# Sequence Changes in a Minibinder against a Helix-Turn-Helix Domain-Containing Protein

The target was a helix-turn-helix domain-containing protein from Actinomycetes, and the binder was a minibinder of 93 residues.

Target sequence: MKAESRRAALTREELLALPAVIDLQTAARAFGMGRTKAYDLARAGEFPCRVLRINNIYHVPTAELLRVLGVSEDSTDPVDDGPER

Starting binder sequence: SSQELLLRFYNLVARVIEKEGIEYMEEIAEKIKSGKMSKDKFVDIIMKLIKEVDPNISAKEFEKQKKLLQSEDGIYFFFVIVPEIRDRLKALQ

Every structure and every effect on binding described here was computed from models, and none has been tested by experiment.

## 1. Tyr10 to Ala with Glu72 to Asp

The first trial altered two binder residues of the starting design, the first incumbent: Tyr10 in helix 1 became Ala, and Glu72 in helix 5 became Asp. With both changes in place, predicted binding to the target was far weaker than for the incumbent, which was retained. In the incumbent, Tyr10 lay against the target's Ala20, in a loop, while Glu72 only grazed the target's Arg50. The model could not place the variant reliably, so its contacts could not be compared. Losing the large aromatic side chain of Tyr10 may have contributed, but the pair did not show which change mattered.

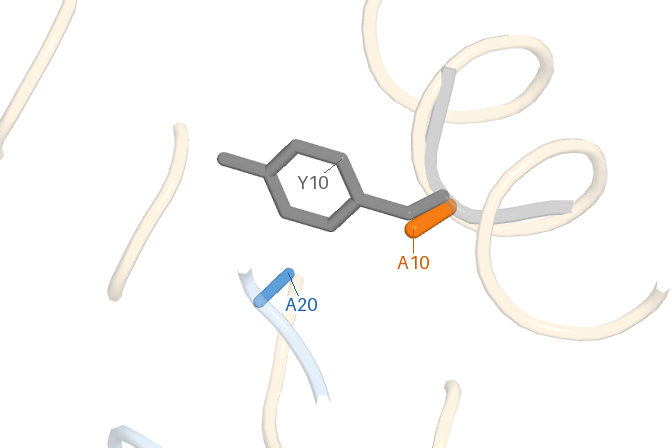
Tyr10 to Ala in the binder, with the variant laid onto the earlier design's pose; the old side chain is gray, the new one orange and the target's Ala20 blue. Each close-up shows one of several predicted models, with close polar atoms joined by dashes; a bond that most other predictions lack is treated as absent in the text.

## 2. Ser2 to Asp

This trial changed a single binder residue near the start of helix 1, Ser2, to Asp. Following the change, the modelled binder–target complex showed impaired binding, and the incumbent stayed as it was. Ser2 had rested against Ile54 and His59 of the target and had hydrogen-bonded to His59. Asp2 still touched both residues and reached Asn55 as well, but its hydrogen bond now went to Asn55 instead of His59. Elsewhere, the binder's Leu68 lost its contact with Ile54. A likely reason is that a negative charge was poorly suited to a place beside the nonpolar Ile54.

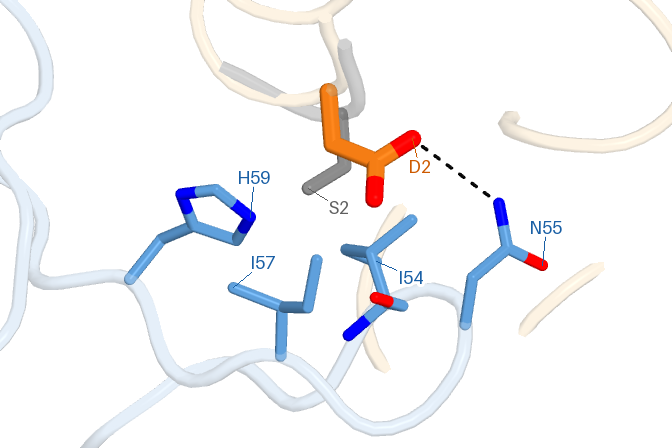
Ser2 to Asp in the binder, shown with the target's Ile54, Asn55, Ile57 and His59.

## 3. Ile32 to Leu with Tyr76 to Trp

Two binder changes were made together: Ile32 to Leu in helix 2 and Tyr76 to Trp in helix 5. The hold of the binder on the target was predicted to tighten, and this design became the new incumbent. Residue 32 had no lasting contact with the target before or after. Tyr76 had packed against the target's Arg50, Leu52 and Glu64, with a hydrogen bond to Glu64. Trp76 gave up that hydrogen bond but kept all three packing contacts and added Pro61. Phe77 of the binder lost its contact with Val21. The larger aromatic surface of Trp probably suited this mixed patch, although the trial did not separate its effect from that of Leu32.

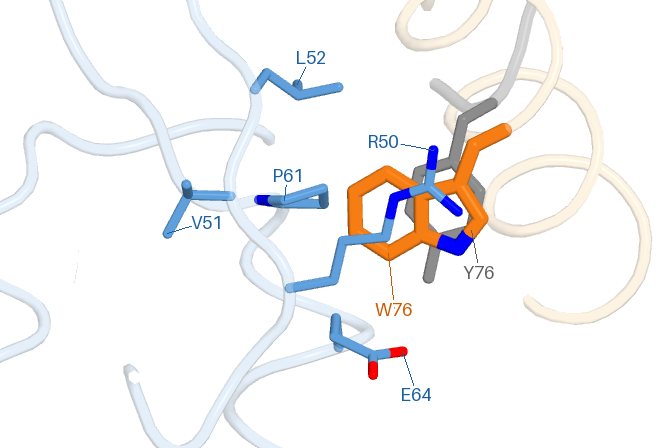
Tyr76 to Trp in the binder, shown with the target's Arg50, Val51, Leu52, Pro61 and Glu64.

## 4. Gln3 to Glu, Trp76 to Lys and Ile85 to Arg

Here three binder residues were altered at once: Gln3 to Glu in helix 1, and Trp76 to Lys and Ile85 to Arg in helix 5. In sum, the prediction was poorer binding, and the incumbent was kept. The side chain of Gln3 had hydrogen-bonded to the backbone of the target's Val21, whereas Glu3 only brushed Val21 and His59. Trp76 had covered Arg50, Leu52, Pro61 and Glu64. Lys76 kept only Leu52 among these, and its side chain formed a hydrogen bond to the backbone of Val51. Residue 85 lacked a lasting target contact throughout. Asp73 gained packing on Arg53, and Val80 on Glu64, but these gains did not offset the rest. The loss of aromatic surface at position 76 may have weighed most, though the three changes were not tested apart.

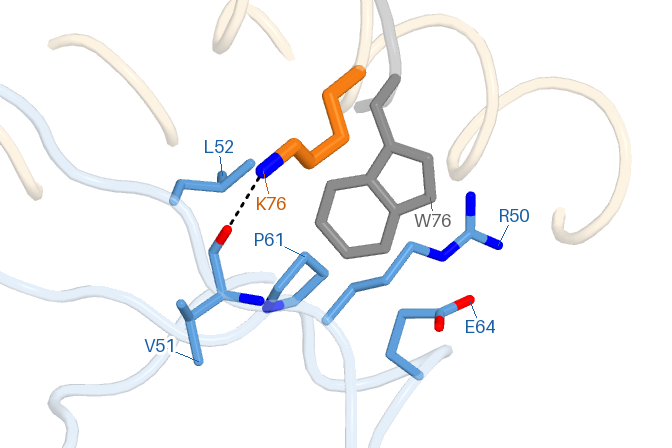
Trp76 to Lys in the binder, shown with the target's Arg50, Val51, Leu52, Pro61 and Glu64.

## 5. Lys64 to Arg

One binder residue in helix 4 was changed, Lys64 to Arg. On my reading of the prediction, this was a non-event for binding, and the incumbent was not replaced. Neither Lys64 nor Arg64 made a lasting contact with the target. Both side chains are long and positively charged, so the swap preserved the character of a position that appeared to lie outside the interface.

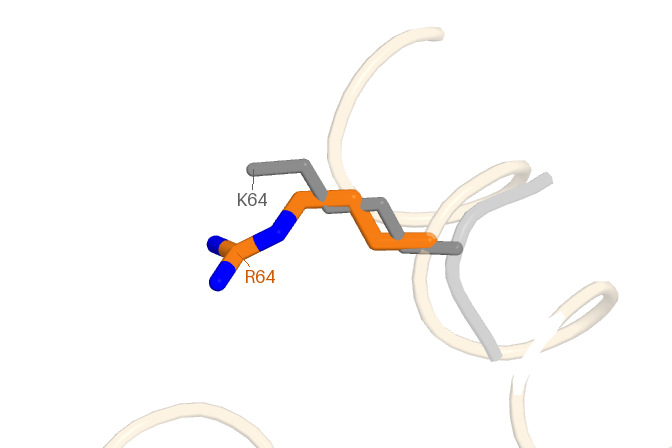
Lys64 to Arg in the binder, with no target residue close enough to be drawn.

## 6. Val80 to Ile, Pro83 to Phe and Arg88 to Leu

This trial made three changes in helix 5 of the binder: Val80 to Ile, Pro83 to Phe and Arg88 to Leu. With them in place, predicted binding was weaker than for the incumbent, which therefore remained. Val80 had lightly touched the target's Pro61, Ala63 and Glu64, and Ile80 did the same. Positions 83 and 88 had no lasting target contact in either design. The contacts therefore did not explain the decline, and it could not be assigned to any one of the three changes.

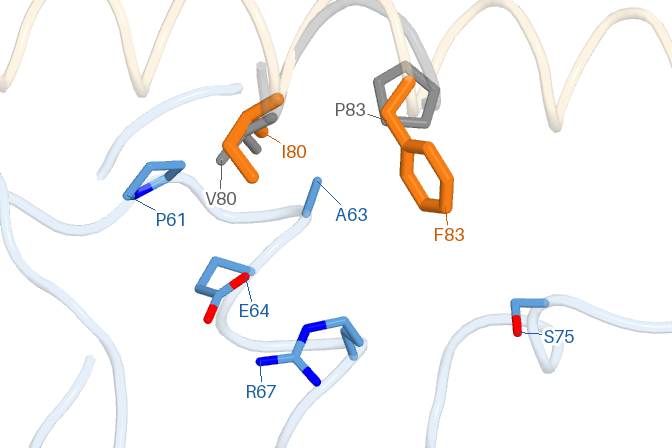
Val80 to Ile and Pro83 to Phe in the binder, shown with the target's Pro61, Ala63, Glu64, Arg67 and Ser75.

## 7. Glu72 to Trp with Trp76 to Ile

Two helix 5 residues of the binder were changed, Glu72 to Trp and Trp76 to Ile. Following these changes, the modelled complex showed severely impaired binding, and the incumbent stood. Glu72 had made only slight contact with the target's Arg50, while Trp76 had packed over Arg50, Leu52, Pro61 and Glu64. No dependable arrangement was found for the variant, so the fate of these contacts was unknown. Ile has neither the size nor the aromatic character of Trp, which may have cost contact at position 76, but the new Trp72 could equally have been at fault.

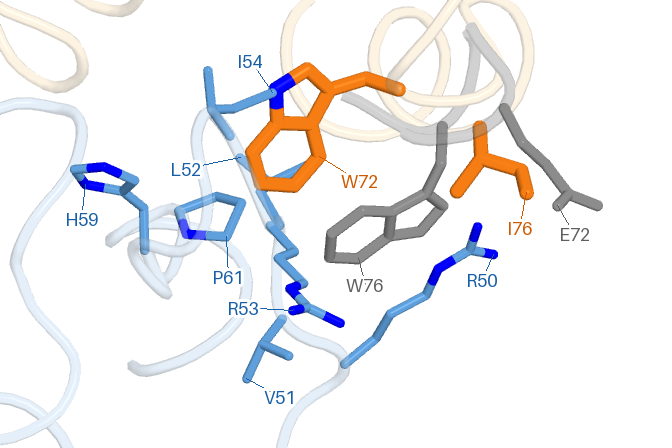
Trp76 to Ile and Glu72 to Trp in the binder, laid onto the earlier design's pose, with target residues including Arg50, Leu52, Ile54 and Pro61.

## 8. Ser2 to Glu, Asp73 to Glu and Trp76 to Ile

The binder was changed at three contact positions: Ser2 to Glu in helix 1, with Asp73 to Glu and Trp76 to Ile in helix 5. The hold of the binder on the target was predicted to loosen greatly, and the incumbent was unchanged. Ser2 had contacted Ile54 and His59. Asp73 had formed a salt bridge with the target's Arg50, packed on Leu52 and hydrogen-bonded through its side chain to the backbone of Arg53. Trp76 had covered the neighbouring patch. The variant gave no trustworthy pose. Replacing the broad aromatic Trp76 may again have been costly, but the trial could not divide the loss among the three positions.

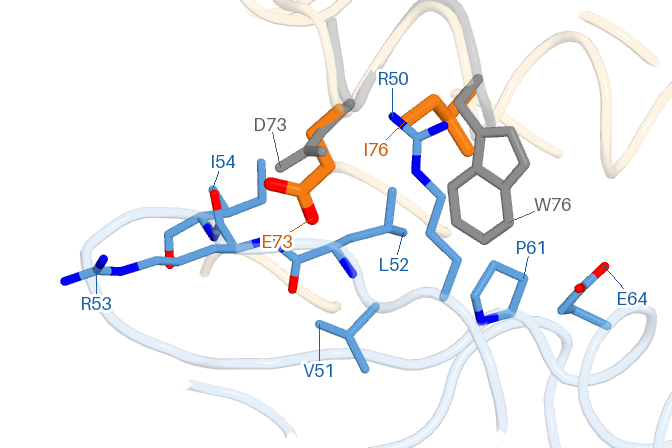
Trp76 to Ile and Asp73 to Glu in the binder, laid onto the earlier design's pose, with target residues including Arg50, Leu52, Arg53 and Glu64.

## 9. Glu20 to Tyr

A single binder residue in helix 1 was changed, Glu20 to Tyr. In sum, the prediction was improved binding, and the variant became the incumbent. Neither Glu20 nor Tyr20 had a lasting contact with the target, so the interface offered no direct explanation. An indirect effect through the binder itself is possible, but the contacts did not demonstrate one.

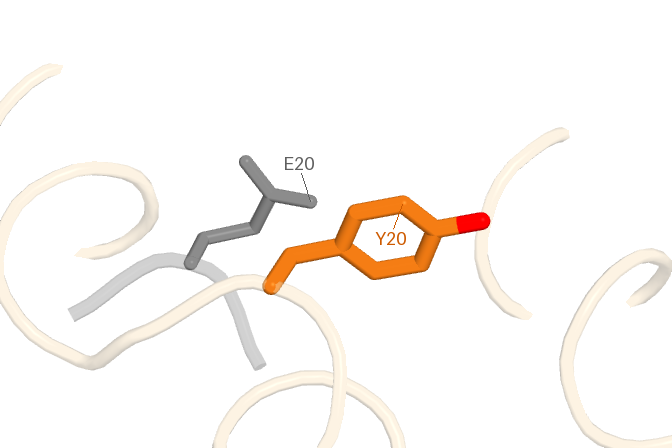
Glu20 to Tyr in the binder, with no target residue close enough to be drawn.

## 10. Tyr10 to Ala

In this trial Tyr10 of the binder was changed to Ala on its own. On my reading, the change was predicted to be a large loss for binding, and the incumbent was retained. Tyr10 had packed against the target's Ala20, and Ala10 only skimmed it. The small Ala side chain presumably left this loop poorly covered. Because nothing else was altered, the loss belonged to this position, though its size seemed greater than one contact would readily explain.

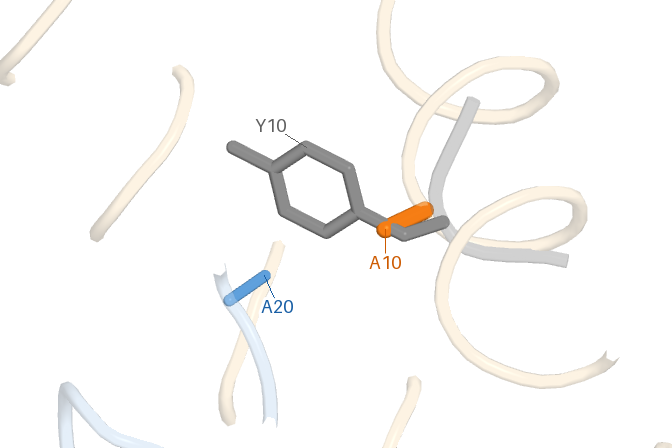
Tyr10 to Ala in the binder, shown with the target's Ala20.

## 11. Ser2 to Ala with Phe77 to Met

The binder was changed at Ser2, to Ala, in helix 1 and at Phe77, to Met, in helix 5. With both changes in place, predicted binding was far weaker than for the incumbent, which was kept. Ser2 had contacted Ile54 and His59 of the target, with a hydrogen bond to His59, and Phe77 had packed on Val21, Leu52 and Pro61. The model did not converge on a credible pose for the variant. Met is nonpolar but not aromatic, so it may have filled the place of Phe77 less well, although the change at position 2 could also have contributed.

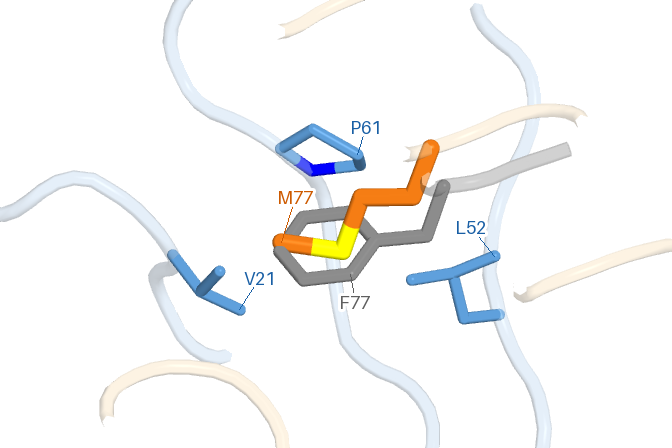
Phe77 to Met in the binder, shown with the target's Val21, Leu52 and Pro61.

## 12. Leu6 to Arg with Leu7 to Phe

Two adjacent residues in helix 1 of the binder were changed, Leu6 to Arg and Leu7 to Phe. Following these changes, the modelled complex showed severely impaired binding, and the incumbent held its place. Leu6 had packed on the target's Val21, Leu52, Ile54 and His59, and Leu7 on Ala20 and Val21. No reliable pose was obtained for the variant. The likeliest difficulty was the positive charge of Arg6 facing a largely nonpolar surface, but the effect of Phe7 was not isolated.

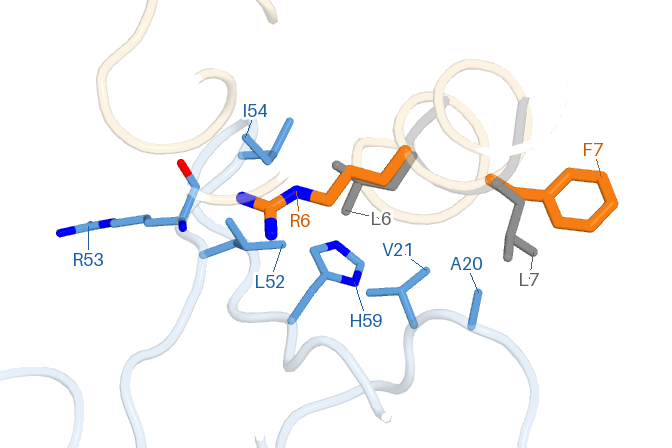
Leu7 to Phe and Leu6 to Arg in the binder, laid onto the earlier design's pose, with target residues including Ala20, Val21, Leu52 and Ile54.

## 13. Leu5 to Gln with Phe77 to Met

The binder's Leu5, in helix 1, was changed to Gln, and Phe77, in helix 5, to Met. The hold on the target was predicted to loosen greatly, so the incumbent stayed. Leu5 had made only marginal contact with the target's Ile54, whereas Phe77 had packed on Val21, Leu52 and Pro61. Once more the variant could not be placed with confidence. The loss of an aromatic ring at position 77 is a plausible cause, since that residue had the larger share of contacts, but polar Gln5 may also have played a part.

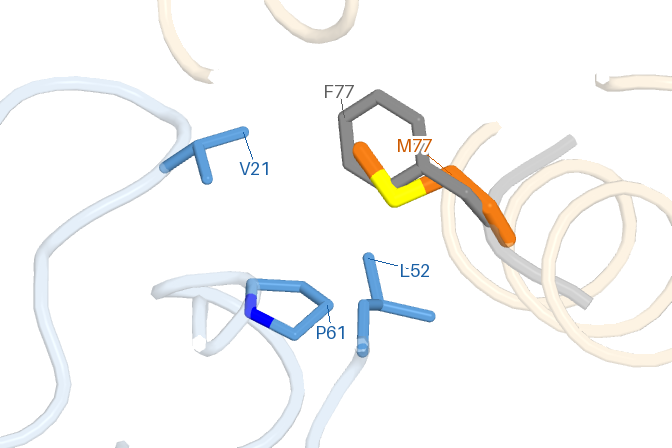
Phe77 to Met in the binder, shown with the target's Val21, Leu52 and Pro61.

## 14. Glu72 to Trp with Asp73 to Lys

Neighbouring residues in helix 5 of the binder were changed, Glu72 to Trp and Asp73 to Lys. In sum, the prediction was much poorer binding, and the incumbent was not displaced. Glu72 had only grazed the target's Arg50. Asp73 had packed on Leu52 and hydrogen-bonded through its side chain to the backbone of Arg53. The variant yielded no dependable pose. Lys73 would have brought a positive charge close to Arg50 and Arg53, and repulsion may have followed, but the effect of Trp72 could not be separated.

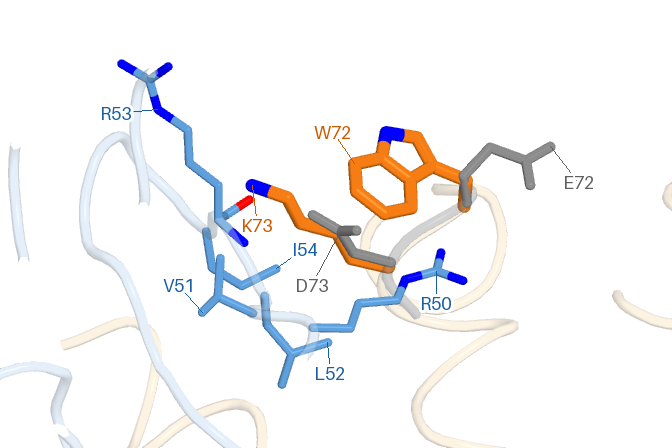
Asp73 to Lys and Glu72 to Trp in the binder, laid onto the earlier design's pose, with target residues including Arg50, Leu52, Arg53 and Ile54.

## 15. Leu6 to Ile

Leu6, in helix 1 of the binder, was changed to Ile. On my reading, this was predicted to be a loss for binding, and the incumbent remained. Ile6 touched the same four target residues as Leu6 had: Val21, Leu52, Ile54 and His59. The differences appeared elsewhere, where the binder's Ser2 lost its packing on His59 and Val80 lost its packing on Pro61. Leu and Ile are equally nonpolar but differ in shape, and that difference may have shifted the fit slightly.

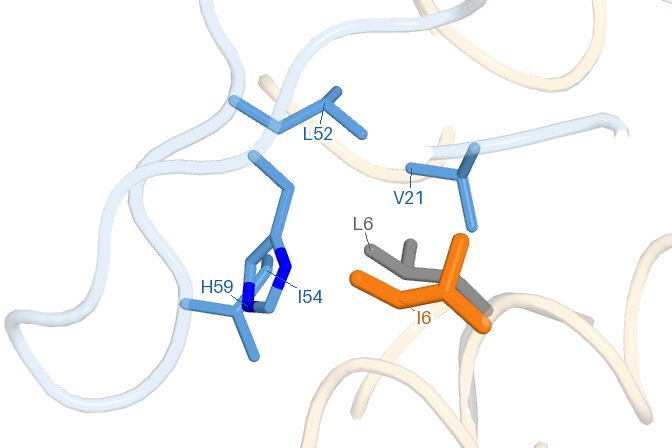
Leu6 to Ile in the binder, shown with the target's Val21, Leu52, Ile54 and His59.

## 16. Ser2 to Val, Asn11 to Asp and Pro83 to Asp

Three binder residues were changed together: Ser2 to Val and Asn11 to Asp in helix 1, and Pro83 to Asp in helix 5. With these in place, predicted binding was stronger than for the incumbent, and the variant replaced it. Ser2 had packed on the target's Ile54 and His59 and hydrogen-bonded to His59. Val2 lost the hydrogen bond, kept both packing contacts and added Ile57. Gln3 gained packing on His59, while Leu6 lost its contact with Ile54. Positions 11 and 83 had no lasting target contact before or after. Nonpolar Val probably suited the two isoleucines better than Ser, but the other two changes may have shared in the gain.

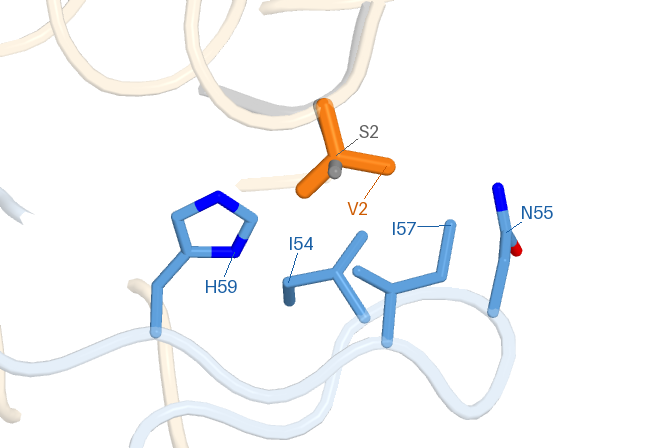
Ser2 to Val in the binder, shown with the target's Ile54, Asn55, Ile57 and His59.

## The final design

The design from trial 16 was the overall best, and its predicted binding was far stronger than that of the starting design. It carried Val2, Asp11, Tyr20, Leu32, Trp76 and Asp83.

Final binder sequence: SVQELLLRFYDLVARVIEKYGIEYMEEIAEKLKSGKMSKDKFVDIIMKLIKEVDPNISAKEFEKQKKLLQSEDGIWFFFVIVDEIRDRLKALQ

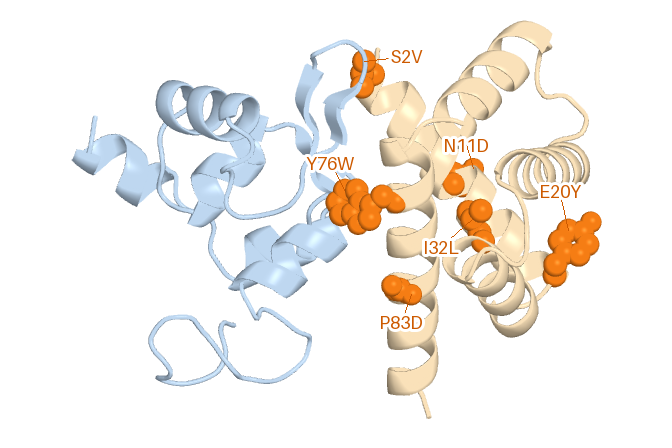
The whole final complex, with the target in pale blue, the binder in pale orange and the side chains that differ from the start as orange spheres.

## What this target wants from a binder

The predictions favored a binder that presents helices 1 and 5 to the target. In helix 1, Tyr10 was the clearest requirement: its change to Ala alone brought a large predicted loss, so a large aromatic side chain should be kept against Ala20. Leu6 should also be kept over Val21 and Leu52, since even Ile was predicted to be worse. Leu7 covered Ala20 and Val21, but its own importance was not isolated. At position 2, beside Ile54, Ile57 and His59, the predictions favored a nonpolar side chain such as Val, with its companion changes as a caveat, and disfavored Asp.

In helix 5, position 76 appeared to call for a broad aromatic residue over Arg50, Leu52, Pro61 and Glu64. Trp was favored over Tyr, and both Lys and Ile appeared only in designs predicted to be worse, always alongside other changes. Phe77 is best retained, because both designs with Met there fared far worse, though neither tested Met alone. Asp73 suited the neighbourhood of Arg50 and Arg53. A positive charge there is best avoided, and even Glu is unproven.

Positions without target contact deserve caution too. Lys64 tolerated Arg, Tyr at position 20 was predicted to help for reasons the contacts did not reveal, and the joint changes at positions 80, 83 and 88 were predicted to harm binding without any visible change at the interface.